Designing a minibinder for nitrogen regulation protein NR(I)

The target is nitrogen regulation protein NR(I) from Alcaligenaceae.

Target sequence: MTKILIVDDEPLIAELLQDRLEAEGFEVVTQHNGLDALQTMLTLRPDLVISDLMMPSMGGVPMLTAMQENAYLADTPVILMSGRPEDDVPQDCRNYKAFLRKPMKLDDVVETVQRVTAGG

Starting binder sequence: RVPEVLDLMKRASTPEEVRRALRDEARVQAALRAKFHAGELTEKEVDEAFELHVAMQQFRELLARLLQ

Predicted structure:
């Protein structure tokens, strides 16, 4: 069963994503900031991380940077979600598998997850 | 309710209006979450929850720049 970590600071958003992905047969865990997400990644070892870019405290860019610097996390696939254009992501933080521009539909998230986890 | 909070965030210009926008967003998100747990959240309300979340993140980012 594919394990997904969702990182979003708004509890309802995390729960909506979790509910929809679990209905598609994925195992889902949620966290609400980059630091808690990093700690969870070390124990859960998710097959995929879906993270909001704009979070208080530790946002998506510092989280990705920390992942790139850790041998156990550097190859973990990431989908980013952002209300800002992808060009605003720093060039040295472009090691993610997909970018979802907000606002988006839950169906679009599912389709992207299925594509990334199928090897595509 | 969501459209009213979105409009307030767009128009807020005084500290009191800013505080009200922050409080109203939190109340609306909590109300939508309660509806979700009750099995009563509609597809339109799902879309509104995402819209409100994006708007609040942008509002907080703008405020942080103005207050720093």
């Amino acid at each position: 069963m594919t394990k997904i970590l969702i990182v979003d600071d708004e509890p309802l958003i995390a729960e909506l994503l979790q509910d929809r992905l679990e209905a598609e047969g994925f195992e889902v865990v949620t966290q609400h900031n980059g630091l808690d997400a990093l700690q969870t990644m070390l124990t859960l070892r998710p097959d995929l991380v879906i993270s909001d870019l704009m979070m208080p405290s530790m946002g998506g860019v510092p989280m990705l940077t920390a992942m790139q610097e850790n041998a156990y996390l550097a190859d973990t696939p990431v989908i980013l979600m952002s209300g800002r254009p992808e060009d605003d992501v720093p060039q040295d933080c472009r090691n993610y598998k997909a970018f979802l521009r907000k606002p988006m539909k839950l169906d679009d998230v599912v389709e992207t997850v299925q594509r990334v986890t199928a090897g595509g | 309710r969501v459209p009213e909070v979105l409009d307030l965030m767009k128009r807020a210009s005084t500290p009191e209006e800013v505080r009200r926008a922050l409080r109203d967003e939190a109340r609306v998100q909590a109300a939508l979450r309660a509806k979700f747990h009750a099995g009563e959240l509609t597809e339109k309300e799902v879309d509104e929850a995402f819209e409100l979340h994006v708007a609040m993140q942008q509002f907080r980012e703008l405020l942080a720049r103005l207050l720093q």

Every structure and binding outcome here comes from computation rather than measurement.

Trial 1 makes the edit D47→L, and predicted affinity stands about level with that of the starting binder, which remains the working design. The aspartate, on the binder's third helix, forms a salt bridge with target K105. Leucine instead rests against M104 and K105, so nonpolar contact may make up for the lost charge pair.

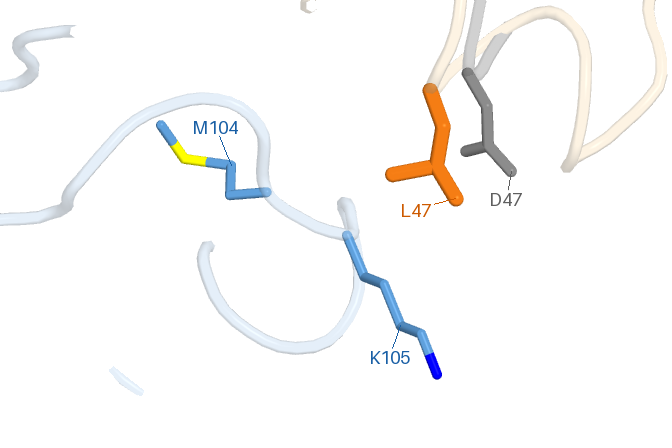
D47→L beside target M104 and K105, with the old side chain in gray, the new one in orange and target residues in blue. Only one of the repeated predictions is pictured each time, with dashes for its possible hydrogen bonds; the text counts only contacts that most of the models share.

Trial 2, R33→M, leaves predicted affinity compromised. The arginine, on the second helix, lies against target P11 and L12 and pairs with E15. With methionine the binder cannot be placed reliably, which suggests that E15 needs a polar partner here.

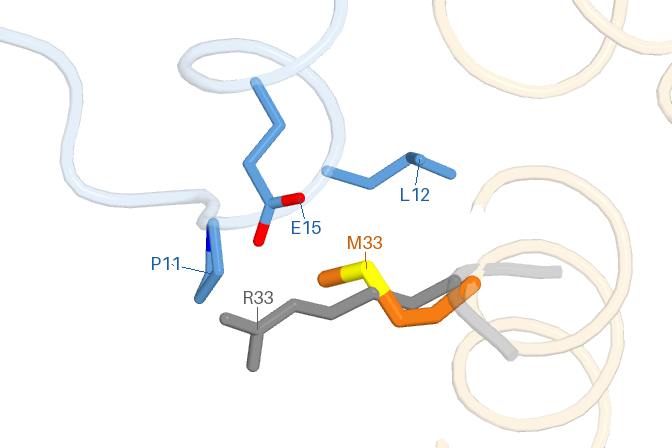
R33→M with target P11, L12 and E15.

For the H37→N variant in trial 3, expected affinity falls. The histidine, one turn along from binder R33, hydrogen bonds to target E15. Asparagine makes no lasting contact, perhaps because it is too short to reach.

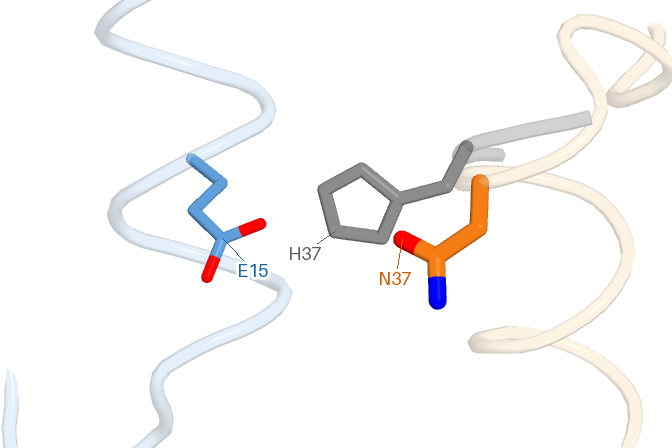
H37→N with target E15.

Under F50→V, H53→A and Q58→S in trial 4, modelled affinity goes down sharply, and no dependable bound structure emerges. Binder F50 normally covers target I13, L17, M104 and L106, H53 hydrogen bonds to target D8, and Q58 only grazes G83. Shrinking two well-engaged side chains is a plausible cause, though the edits cannot be separated.

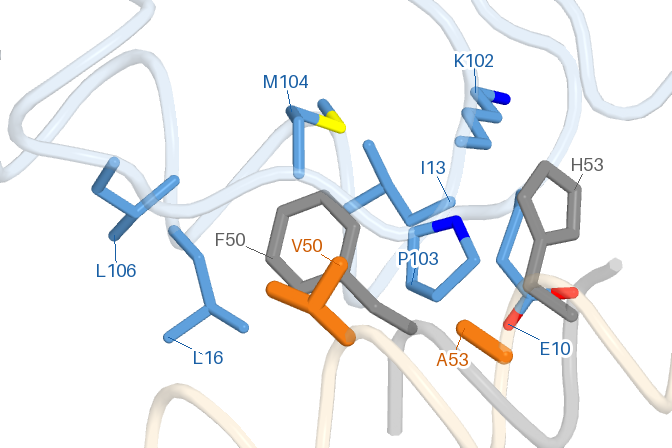
F50→V and H53→A with target residues including E10, I13, M104 and L106.

After Q29→M in trial 5, predicted affinity stands above that of the working design. Both side chains reach from the second helix to lie against target E10, so the contacts do not explain the gain. Methionine may simply suit the glutamate's carbon stem better. The working design now carries M29.

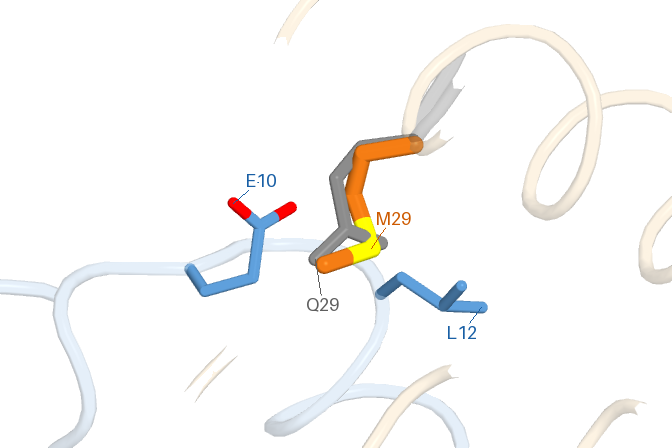
Q29→M with target E10 and L12.

Trial 6 combines M29→R, F36→L and D47→Q, and computed affinity is weakened. Arginine gains a salt bridge to target E10. Leucine keeps the phenylalanine's contacts with target L12, E15 and L16 but misses D19, while glutamine trades the K105 salt bridge for a hydrogen bond to the M104 backbone. No single edit can be blamed.

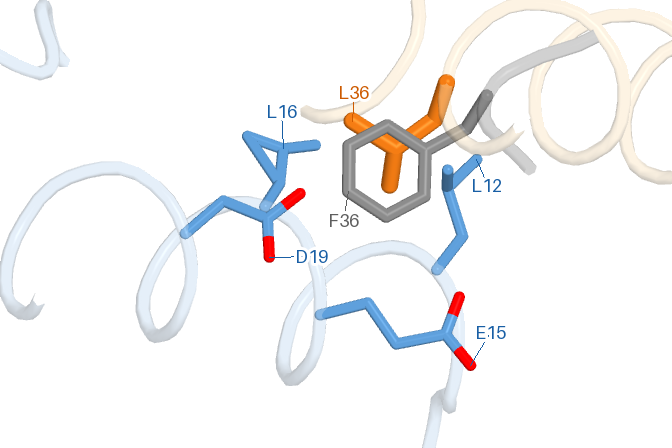
F36→L with target L12, E15, L16 and D19.

For trial 7's variant, with M29→F, H37→R and F50→A, predicted affinity falls steeply. There is no trustworthy pose from which to read new contacts. Stripping the binder's F50 ring from target I13, L17 and L106 could be costly, but so could disturbing the partners of target E10 and E15.

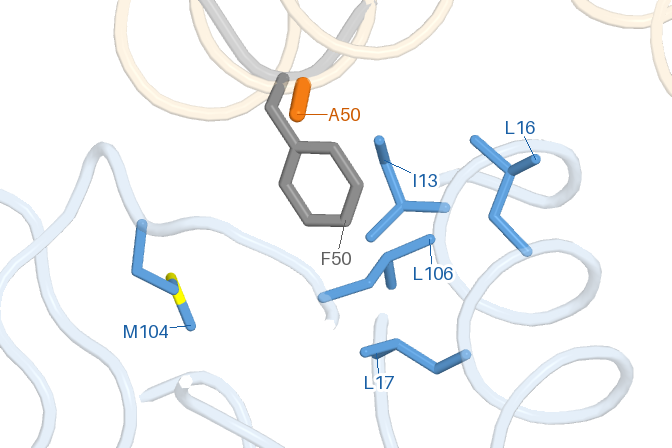
F50→A, with the variant laid onto the earlier design's pose, near target I13, L16, L17, M104 and L106.

Under H37→Y in trial 8, expected affinity goes down. Tyrosine still hydrogen bonds to target E15 and also presses against it, so the contacts offer no clear reason. Since the smaller asparagine also loses ground, histidine's particular size and geometry may matter.

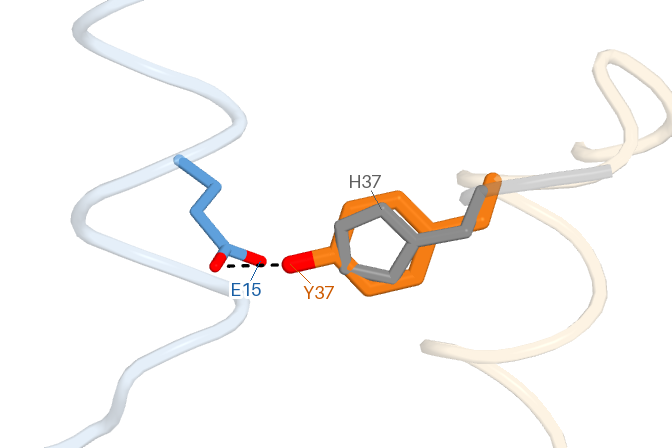
H37→Y with target E15.

After Q57→Y in trial 9, modelled affinity stands below that of the working design. This third-helix glutamine hydrogen bonds to target D52, K102 and the backbone of M54. Tyrosine keeps the backbone bond, adds one to D9 and leans on M54 and M55, but gives up D52 and K102. A slim, flexible amide may fit this polar spot better than a rigid ring.

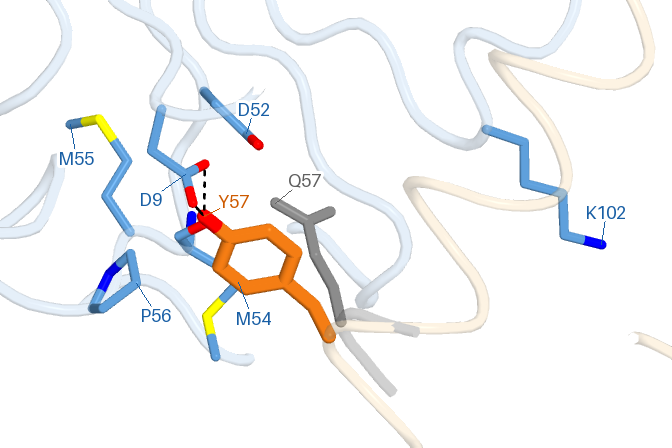
Q57→Y with target D9, D52, M54, M55 and K102.

Trial 10 makes F50→V alone, and predicted affinity is reduced. Phenylalanine spans target I13, L17 and L106, whereas valine reaches only L106. The short side chain probably leaves this hydrophobic patch underfilled.

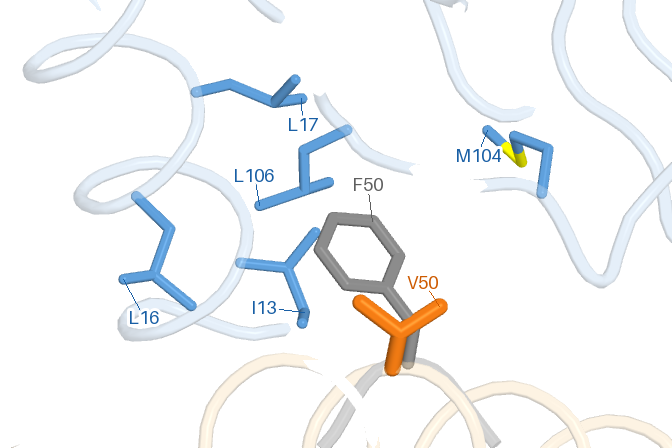
F50→V with target I13, L16, L17, M104 and L106.

For the binder's V54→M variant in trial 11, computed affinity falls. Valine sits against target K102 and P103, while methionine spreads across S82, G83, K102 and M104. Binder D47 also loses its salt bridge to target K105, and binder H53 shifts a hydrogen bond from K102 to D52. The extra length may unsettle neighboring interactions.

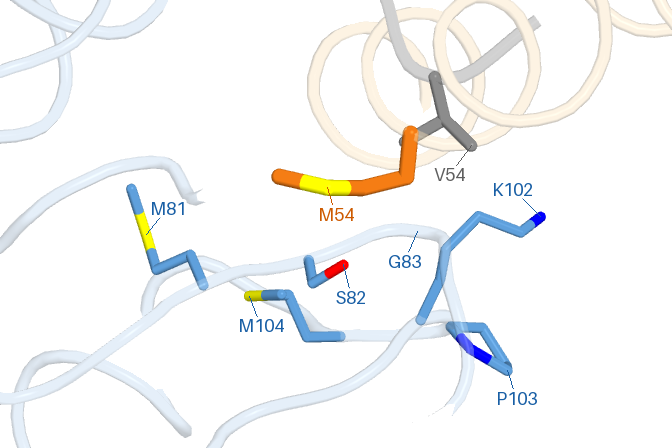
Binder V54→M with target S82, G83, K102, P103 and M104.

Under E61→F in trial 12, predicted affinity holds roughly steady. The glutamate, late in the third helix, forms a salt bridge with target R84. Phenylalanine lies against target M54 and R84 instead, apparently an even exchange of charge pairing for packing. The working design keeps E61.

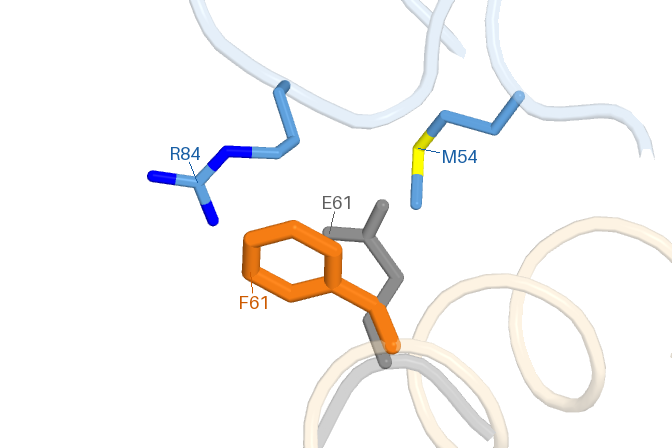
E61→F with target M54 and R84.

After R33→E in trial 13, expected affinity stands below that of the working design. Glutamate still touches target L12, but it loses P11 and puts a negative charge beside E15, where arginine makes a salt bridge. As with methionine, the likely problem is that E15 loses a partner, now with repulsion added.

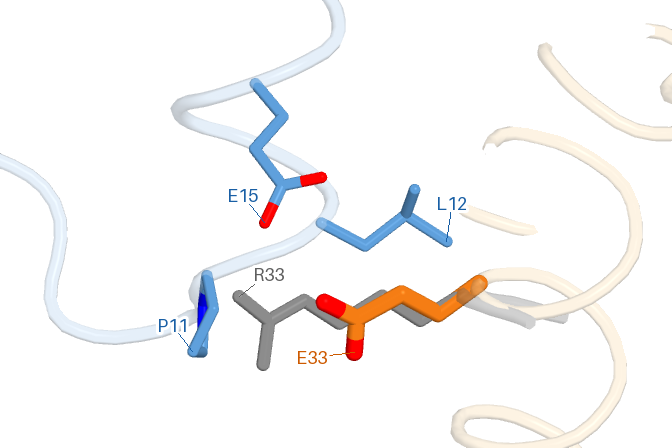
R33→E with target P11, L12 and E15.

Trial 14 brings together A49→W, F50→V and E61→W, and predicted affinity is badly compromised, with no reliable placement of the binder. The alanine just brushes target L12, I13 and L16, so tryptophan may crowd that space. However, valine at 50 is unfavorable even alone, and tryptophan at 61 cannot keep the salt bridge to target R84.

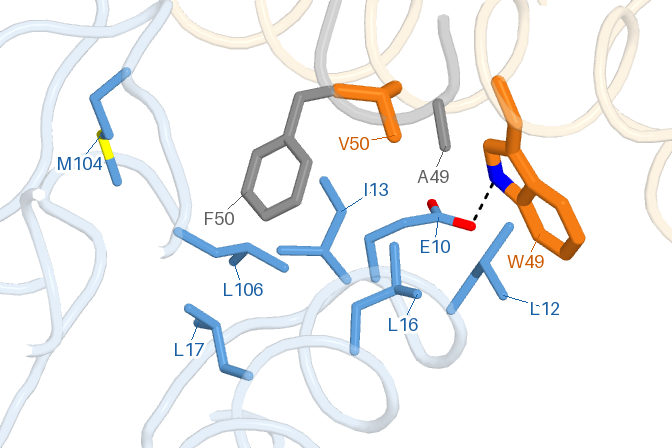
A49→W and F50→V with target residues including L12, I13, L16 and L106.

For the F36→V variant in trial 15, modelled affinity falls a long way. The ring extends from the second helix across target L12, E15, L16 and D19, and with valine no convincing complex is found. This single edit suggests that broad coverage of that target helix anchors the binder.

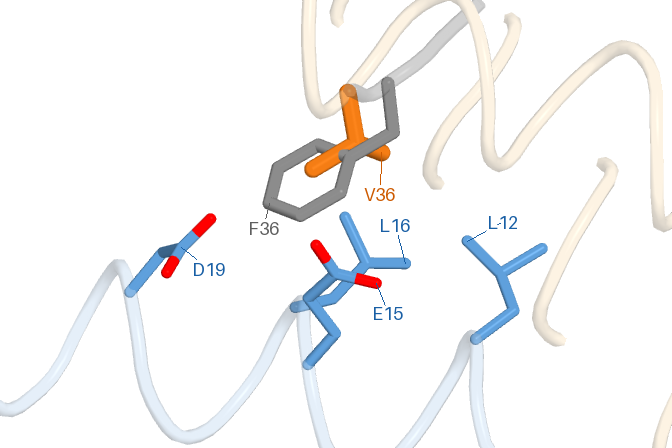
F36→V with target L12, E15, L16 and D19.

Under F50→M in trial 16, computed affinity holds about steady, and F50 stays. Methionine loses target L17 but retains I13 and L106. Set beside valine, it implies that sufficient hydrophobic bulk matters more here than an aromatic ring.

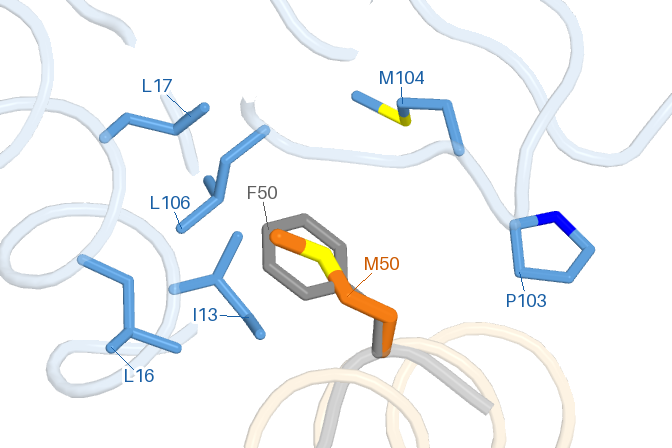
F50→M with target residues including I13, L17 and L106.

After H53→D in trial 17, predicted affinity stands above that of the working design. The third-helix histidine hydrogen bonds to target D8 and K102 and touches E10 and I13. Aspartate keeps I13 and forms a salt bridge with K102, which appears to outweigh its closeness to the target's negative D8 and D52. D53 joins M29 in the working design.

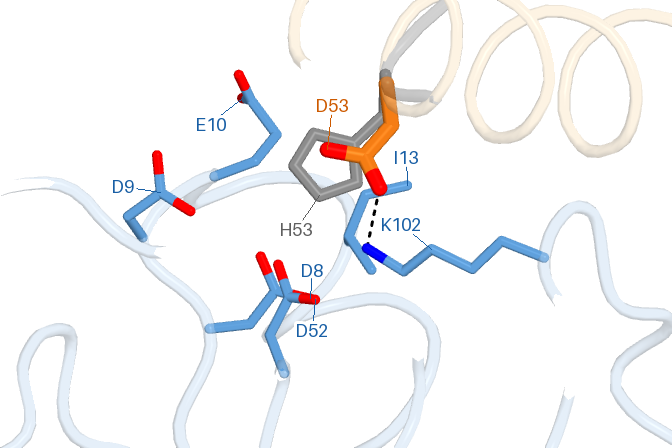
H53→D with target D8, E10, I13, D52 and K102.

Trial 18, F50→I, leaves expected affinity essentially unaltered, so F50 is retained. In the working design the ring now contacts target I13, M104 and L106, while isoleucine meets P103 and L106. A hydrophobic side chain somewhat larger than valine seems adequate, at least alongside binder D53.

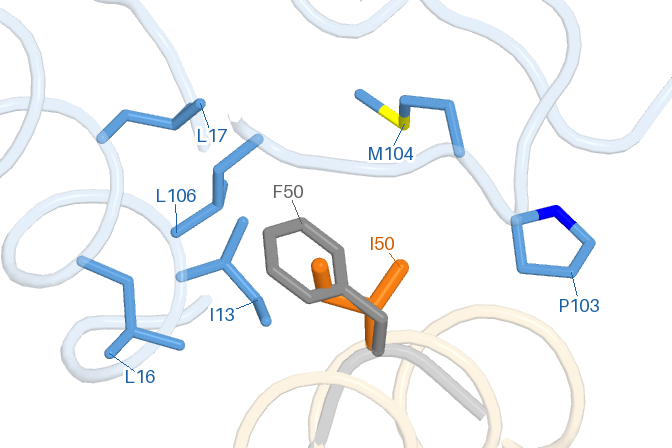
F50→I with target residues including I13, P103, M104 and L106.

For trial 19's variant, with M9→H, R33→H and D47→L, predicted affinity rises greatly, and all three edits are kept. Binder position 9, on the first helix, has no stable target contact before or after. Histidine at 33 preserves the packing against target P11, L12 and E15, replacing the E15 salt bridge with a hydrogen bond. Leucine at 47 gives up target K105 for P103 and M104.

Elsewhere, binder F50 gains target K102 and P103, binder E51 also reaches P103, and binder E25 no longer sits near the like charge of target E10. A closer fit along the target loop around P103 could underlie the gain. No one edit can take the credit, and D47→L alone makes little difference in the starting binder.

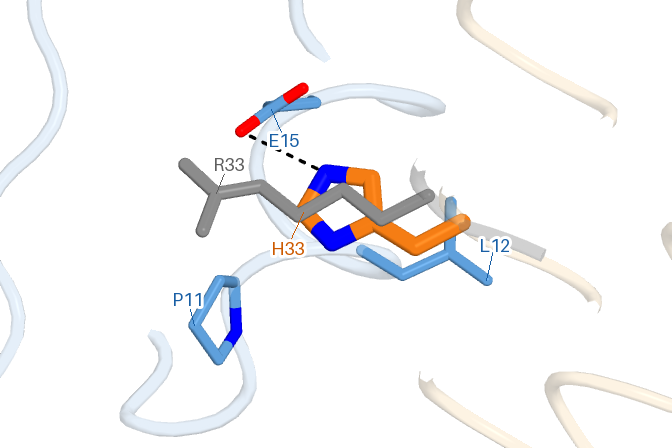
R33→H with target P11, L12 and E15.

The best design overall carries M9→H, Q29→M, R33→H, D47→L and H53→D. It is predicted to bind far better than the starting binder, and its interface is modelled with confidence.

Final binder sequence: RVPEVLDLHKRASTPEEVRRALRDEARVMAALHAKFHAGELTEKEVLEAFELDVAMQQFRELLARLLQ

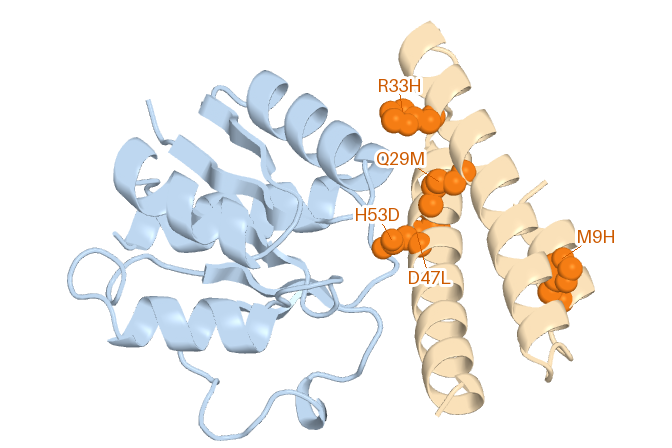
The whole final complex, with the target in pale blue, the binder in pale orange and side chains that differ from the start as orange spheres.

Against this target, the predictions favor two hydrophobic anchors. Binder position 36 does best with phenylalanine across target L12, E15, L16 and D19. Position 50 needs a sizeable nonpolar side chain by target L106, with methionine or isoleucine able to stand in for phenylalanine. Around these anchors, the favored residues are methionine at 29 against target E10, and polar partners for target E15: histidine or arginine at 33, and histidine at 37.

Along the binder's third helix, the predictions prefer aspartate at 53 to pair with target K102, a compact valine at 54 and glutamine at 57, while 47 and 61 tolerate either a salt bridge or nonpolar packing. They argue against small side chains at 36 or 50, methionine or glutamate at 33, asparagine or tyrosine at 37, and added bulk at 54 or 57.